Student: The target is an arthropod peptide-methionine (R)-S-oxide reductase: MYFHNRLLNLTKIARFSNKINIIVRTMSQDESVDYKADLKKRLSPIQYHVTQEKGTERAFTGKYNKTTEAGLYTCVVCNEALFTSETKFDSGCGWPAFNDVIDQKKVKLTSDTSNVGANLLLLITNPGMIRTEVQCGKCDAHLGHVFKDGPPPTGRRFCINSASMNFHPLKLDK

The starting design is a 67-residue minibinder: SLERNLRRYMRNPEFRRLVREYAAFRNNPALGRRTMRELERLLRRMGVTDEELIEDVAQEVHMAVFP

The predicted pose of the binder on its target:
């Protein structure tokens, strides 16, 4: 059951991801020239704070923290496909966690050498832990962080703000 | 900015002590919550009035302890 359903879900998710990408391409042809003001109108205060000001939503408050439904997670700013439900797991950390991204080119990983304060905190609390910023590879929106303490097969844990994502449930098109 | 303020607060020995204490209470949520409230009080005593900044600092401390 699990093995067979997993294969079917991956196929349906891949087709769904392609359909979303086509829709996003068509919409971007009408892009406004005042996109900064448009972002503030379109994004909620928490979505703007997280993606544009590198904020972090309060632990255990994000709407996707406990989501288990099959589907696709896209960047809230530019709608680029980032994560699938198949890689989501419950880390207990208070934010949505994924063990992999759909494609490594979909995100930009930035070593946090300029965040000396956050690194000093981590040095005291978890010596040897490395915190790497995750940004949307297309629009540079701040998404969250990735750690090397994740589960197999990747050993990675992407802790991603719910406010940086939209979720698109996998639905049979009937 | 949050990063510049974190560096400044990390220079305060009481701030560092409370961060270590919060980490020491990883397995005791009641003591952990109490320690975090004390850390927030310290920030206010240090003159921090921006509640969003206090929340962001609290989140960074929590993330460092439960990464």

How does it sit?

Tutor: Binder L6, M10 and V19, in helices 1 and 2, gather around L121 on a hydrophobic target helix. Helix 4 lays H62 and M63 against target W95, and the terminal P67 reaches target F147. Every binding verdict, like every structure here, comes from computation rather than measurement.

Student: Might L6F+M63V be expected to bind more poorly?

Tutor: Yes, poorer binding is expected. F6 keeps leucine's partners, while V63 holds target W95 but trades T56 for A118. Valine may lack the reach, though either swap could be responsible.

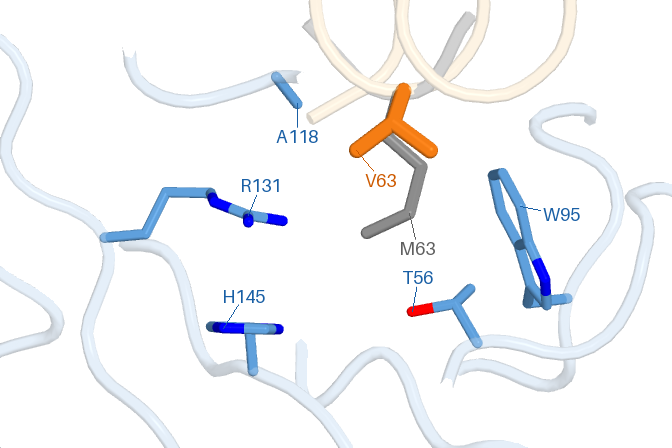
M63V near target T56, W95 and A118, with the old side chain gray, the new orange and target residues blue. These views use one predicted model apiece and draw its polar contacts as dashes; only those that persist from model to model count as bonds in the text.

Student: True or false: E3K+R26Q and the starting design bind about equally?

Tutor: False; predicted binding is far worse. Binder E3 hydrogen-bonds to the target backbone at V116 and G117, and binder R26 at T125. The candidate has no reliable placement, so its contacts are unknown.

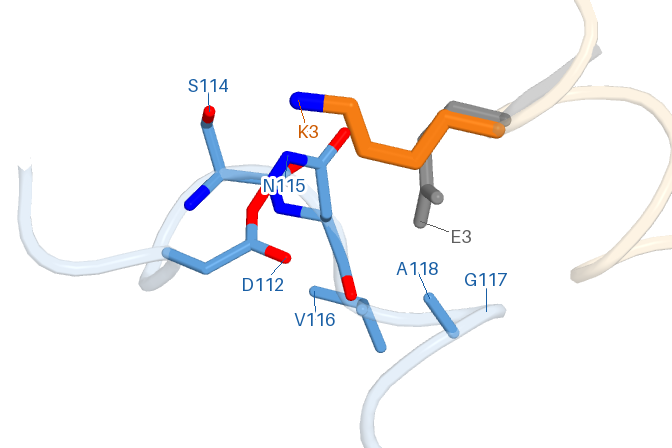
E3K, overlaid on the earlier pose, near target N115, V116 and G117.

Student: Is binding gained or reduced with Q59H+E60Q?

Tutor: Gained, in the prediction, making this the current lead. In helix 4, H59 bonds to the target backbone at T56 instead of E57 and A59. Q60 exchanges a salt bridge with target R131 for contact with G117 and a bond to A118's backbone. Neither swap earns sole credit.

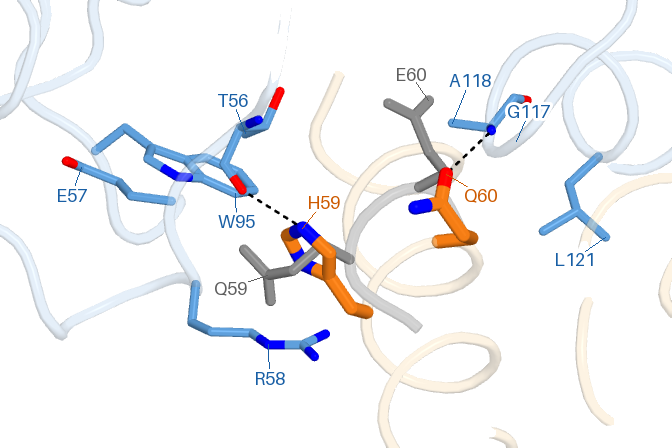
Q59H+E60Q among target T56, R58, G117 and A118.

Student: What's the verdict on E3Q+M63N?

Tutor: Unfavorable: much weaker predicted binding. Q3 finds backbone hydrogen bonds, but N63 loses target T56 and A118, keeping only W95. A short polar amide probably fills methionine's space poorly.

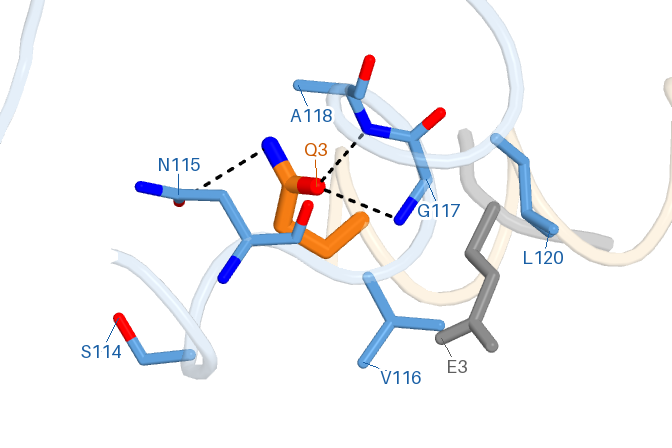
E3Q beside target N115, G117 and A118.

Student: Should we expect poorer binding from E3Y+Q60E?

Tutor: Yes, it should be weaker. Y3 adds target N115, E60 keeps glutamine's contacts, and binder M10 loses target L123. These small shifts don't clearly explain the decline.

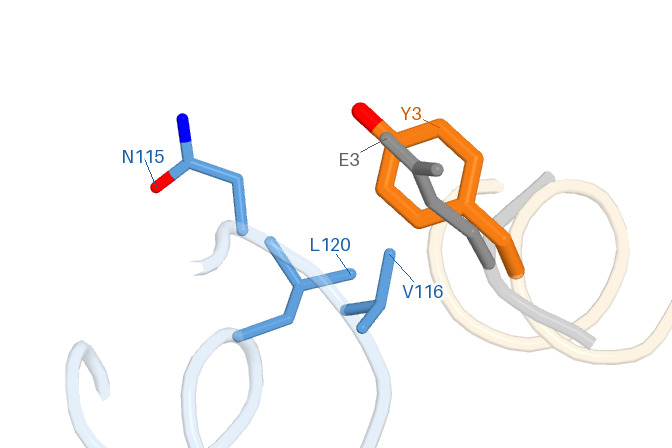
E3Y beside target N115, V116 and L120.

Student: L6A+M10Q binds about as well as the current lead. True?

Tutor: False; it is computed to bind far worse, with no dependable pose. Both original helix 1 residues cover target L121, and M10 also meets target L120, L123 and I124. Shrinking one and making the other polar likely undermines that hydrophobic cover.

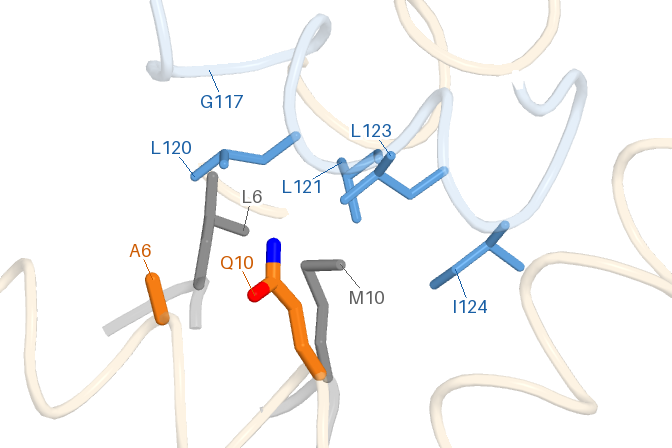
L6A+M10Q, overlaid on the earlier pose, near target L120, L121 and I124.

Student: Does L6E+M63A gain or lose binding?

Tutor: It loses heavily in the model, and its position is uncertain. Plausibly, a charge suits target L121 badly, while alanine cannot span target T56, W95 and A118 as methionine does.

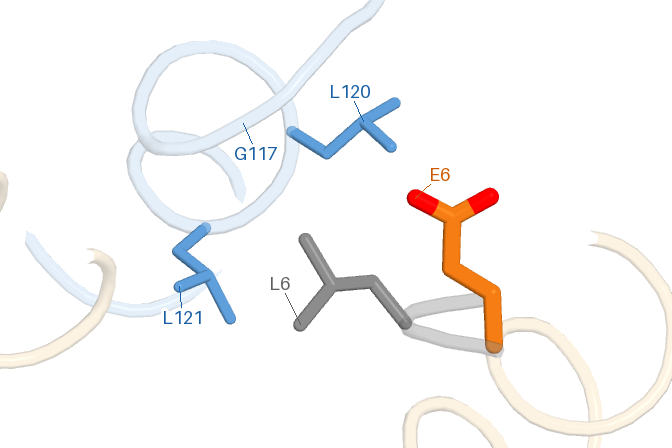
L6E, overlaid on the earlier pose, near target G117, L120 and L121.

Student: How does Q60E+A64P fare?

Tutor: Much weaker binding is predicted, without a trustworthy arrangement. Binder A64 nestles against target A118 and L121, its backbone bonding to T125. Proline lacks a backbone amide hydrogen and may distort helix 4, though Q60E could contribute.

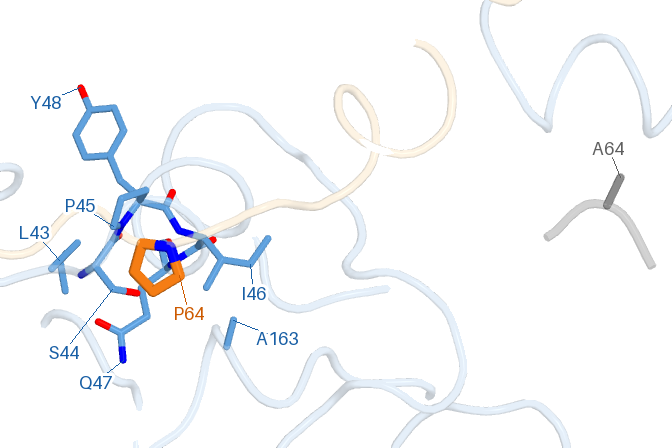
A64P, overlaid on the earlier pose, with target P45, I46 and Q47.

Student: Might R7L+D56P bind more poorly?

Tutor: Yes, far poorer binding is expected. Binder R7 rests on target L120, and binder D56 pairs with target R58. No convincing complex emerges; losing that charge and putting proline into helix 4 could both hurt.

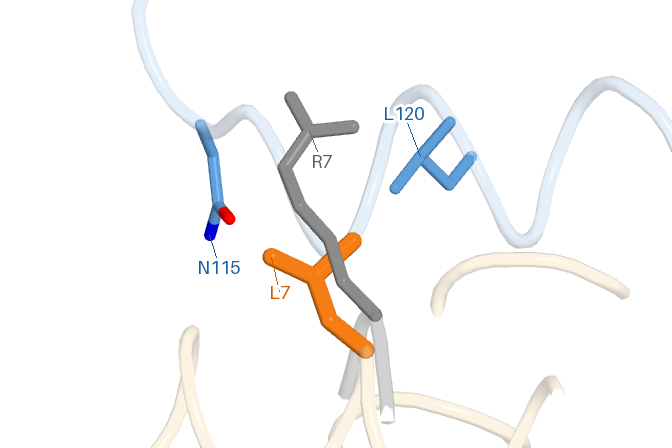
R7L near target N115 and L120.

Student: True or false: H59Q+F66Y roughly matches the current lead?

Tutor: False; it should bind better, and it takes the lead. The restored Q59 again bonds to the backbone of target E57 and A59, Y66 keeps phenylalanine's contact with target C93, and binder E55 gains a salt bridge to target R58. Either swap could drive the gain.

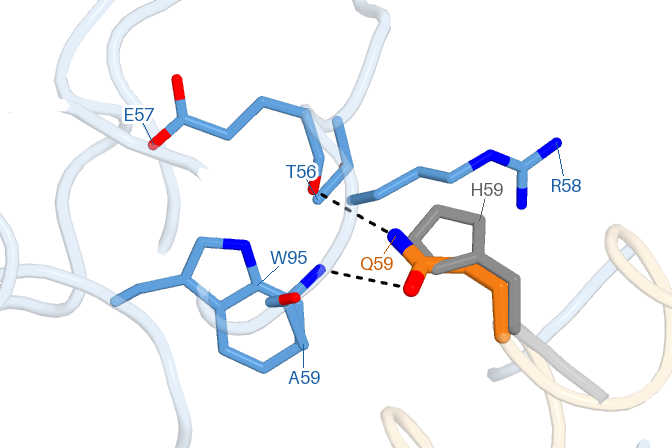
H59Q beside target T56, E57, R58 and A59.

Student: Is binding gained or reduced with E55Q?

Tutor: Reduced, by prediction. This helix 4 position keeps its backbone bond to target R58 but loses the salt bridge. Since glutamine is similar in size, the charge probably matters.

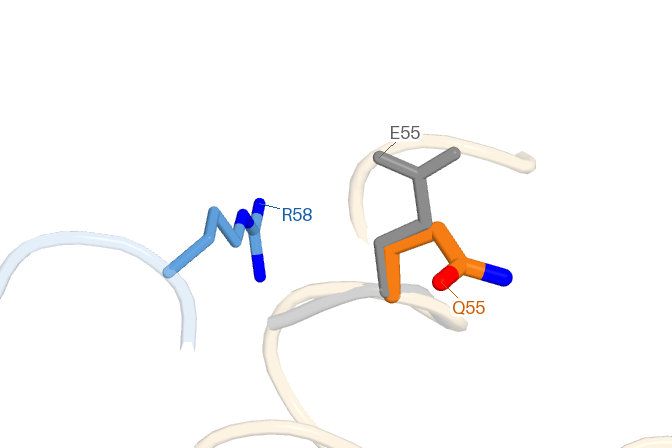
E55Q beside target R58.

Student: What's the verdict on M63K+Y66F?

Tutor: Unfavorable: far weaker modelled binding. F66 still touches target C93, and K63 keeps methionine's partners, even adding a hydrogen bond to target T56. Burying a charge beside target W95 may cost more than that bond repays, but the swap isn't isolated.

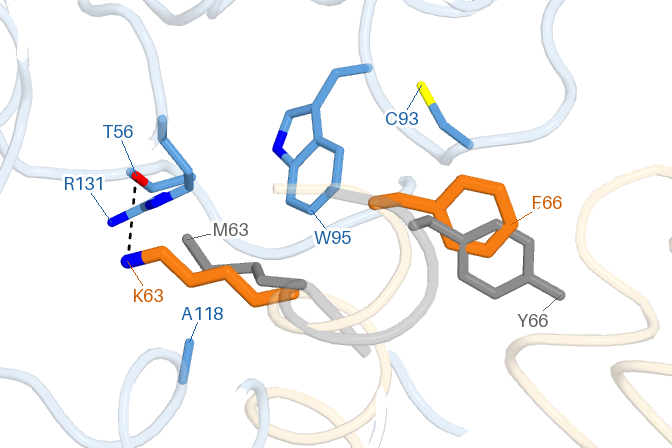
M63K+Y66F among target T56, C93, W95 and A118.

Student: Would H62M be expected to weaken binding?

Tutor: Yes, a large drop is expected. Binder H62 lies against target F60 and W95 and bonds to C93's backbone; methionine reaches only target A59. Histidine's flat ring and polar nitrogens apparently provide a fit that a flexible chain cannot.

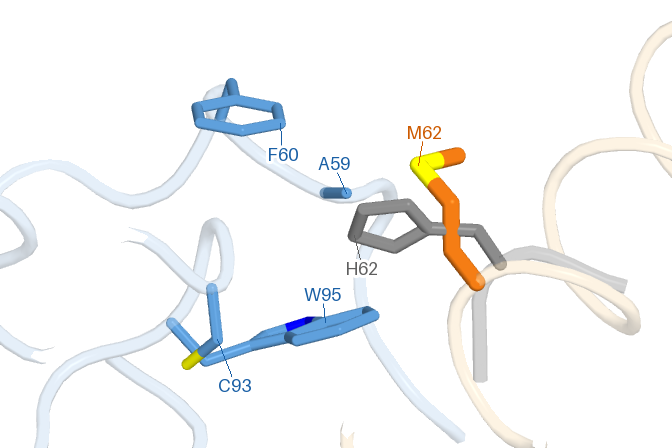
H62M among target A59, F60, C93 and W95.

Student: R7T+Y66D leaves binding about the same. True or false?

Tutor: False; the prediction is far worse. T7 loses arginine's bond to the backbone of target N115 and only grazes L120. D66 still meets target C93, but binder H62 loses its bond there. Both shorter side chains may loosen the fit.

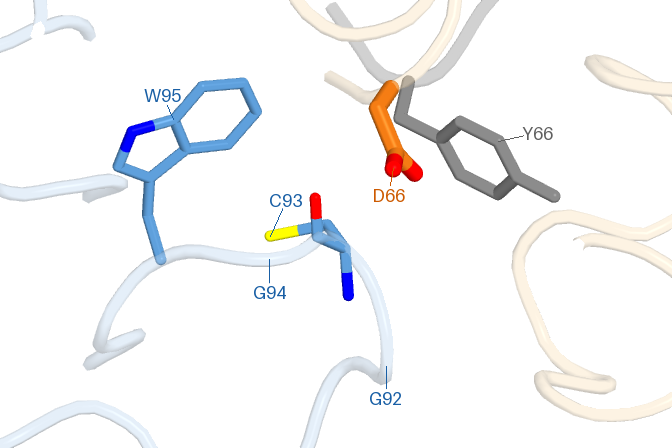
Y66D near target G92, C93 and W95.

Student: Does V19K+Q59F raise or lower binding?

Tutor: It sharply lowers predicted binding. In helix 2, position 19 moves from target I124 to L121, bringing charge to a greasy surface. F59 leans on target R58, but its ring cannot make glutamine's hydrogen bonds.

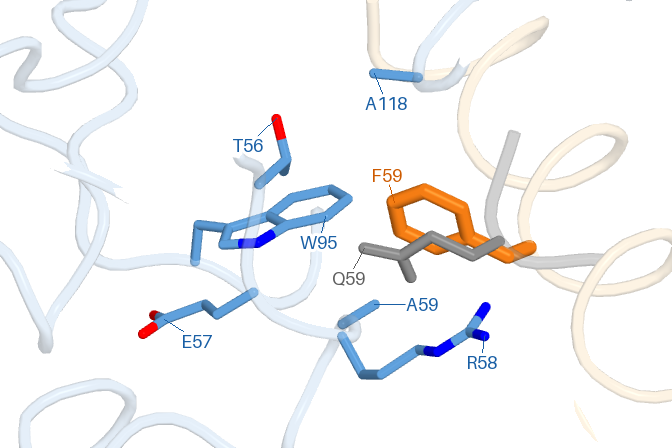
Q59F beside target E57, R58 and A59.

Student: And the verdict on F15M+R20Q?

Tutor: Much weaker computed binding. In helix 2, Q20 retains target I124, but M15 loses phenylalanine's hold on target L121. Binder L6 and M10 also shed contacts, suggesting the ring supports that cluster.

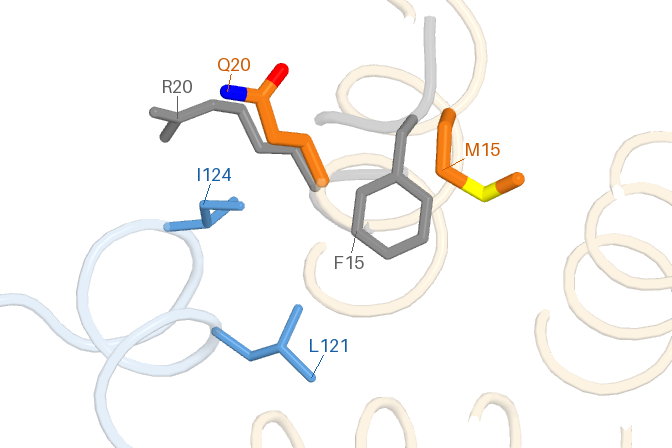
F15M+R20Q near target L121 and I124.

Student: Might P67F bind more poorly?

Tutor: No; it should bind better, and becomes the current lead. The terminal proline touches target M129 and F147. Phenylalanine instead settles among target T56, W95, G144, H145 and C159, its backbone bonding to R131 and H145. The larger ring seems to fill a pocket, outweighing the loss of binder E55's salt bridge.

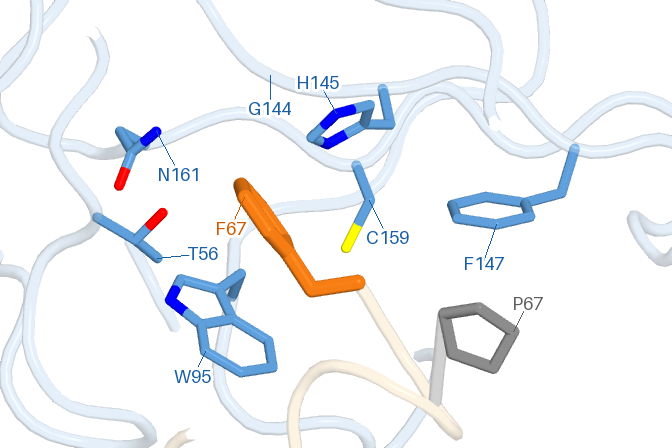
P67F among target T56, W95, H145, F147 and C159.

Student: True or false: F15N+D56L and the current lead bind about equally?

Tutor: False; far worse binding is predicted. Binder F15 covers target L121 and binder D56 pairs with target R58, whereas neither replacement keeps a stable contact. Each seems to bring unsuitable chemistry.

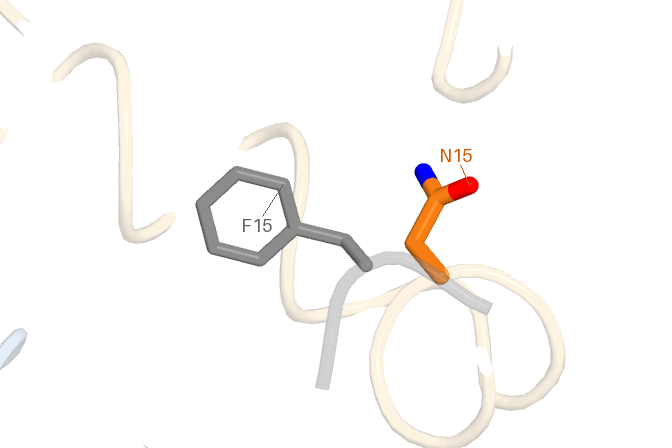
F15N, with the old binder overlaid on the new pose and no target residue close enough to draw.

Student: Which design comes out best?

Tutor: The one carrying E60Q+F66Y+P67F, with position 59 back at glutamine. It has a confidently modelled interface and is predicted to bind far better than the start: SLERNLRRYMRNPEFRRLVREYAAFRNNPALGRRTMRELERLLRRMGVTDEELIEDVAQQVHMAVYF

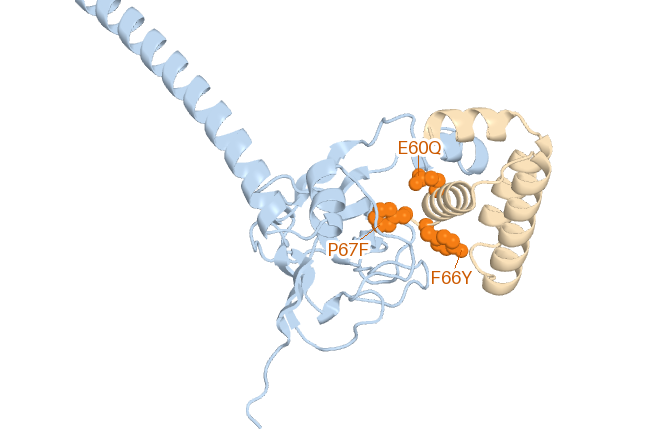
The final complex, with the target pale blue, the binder pale orange and side chains differing from the start as orange spheres.

Student: So what does this target want from a binder?

Tutor: The predictions favor hydrophobic cover on two surfaces. Binder L6, M10, F15 and V19 enclose the target helix around L121 and I124. Around target W95, they favor binder H62's hydrogen-bonding ring, M63's long uncharged chain and an aromatic F67, with Y66 beside target C93.

Polar contacts complete the fit: binder Q59 and Q60 bond to the target backbone, and acidic E55 and D56 sit by target R58. Evidence is cleanest for binder positions 55, 62 and 67, each changed alone; the rest is inferred from paired swaps. The predictions discourage charged or shortened side chains at the hydrophobic contacts, neutralizing those acids, and proline within helix 4.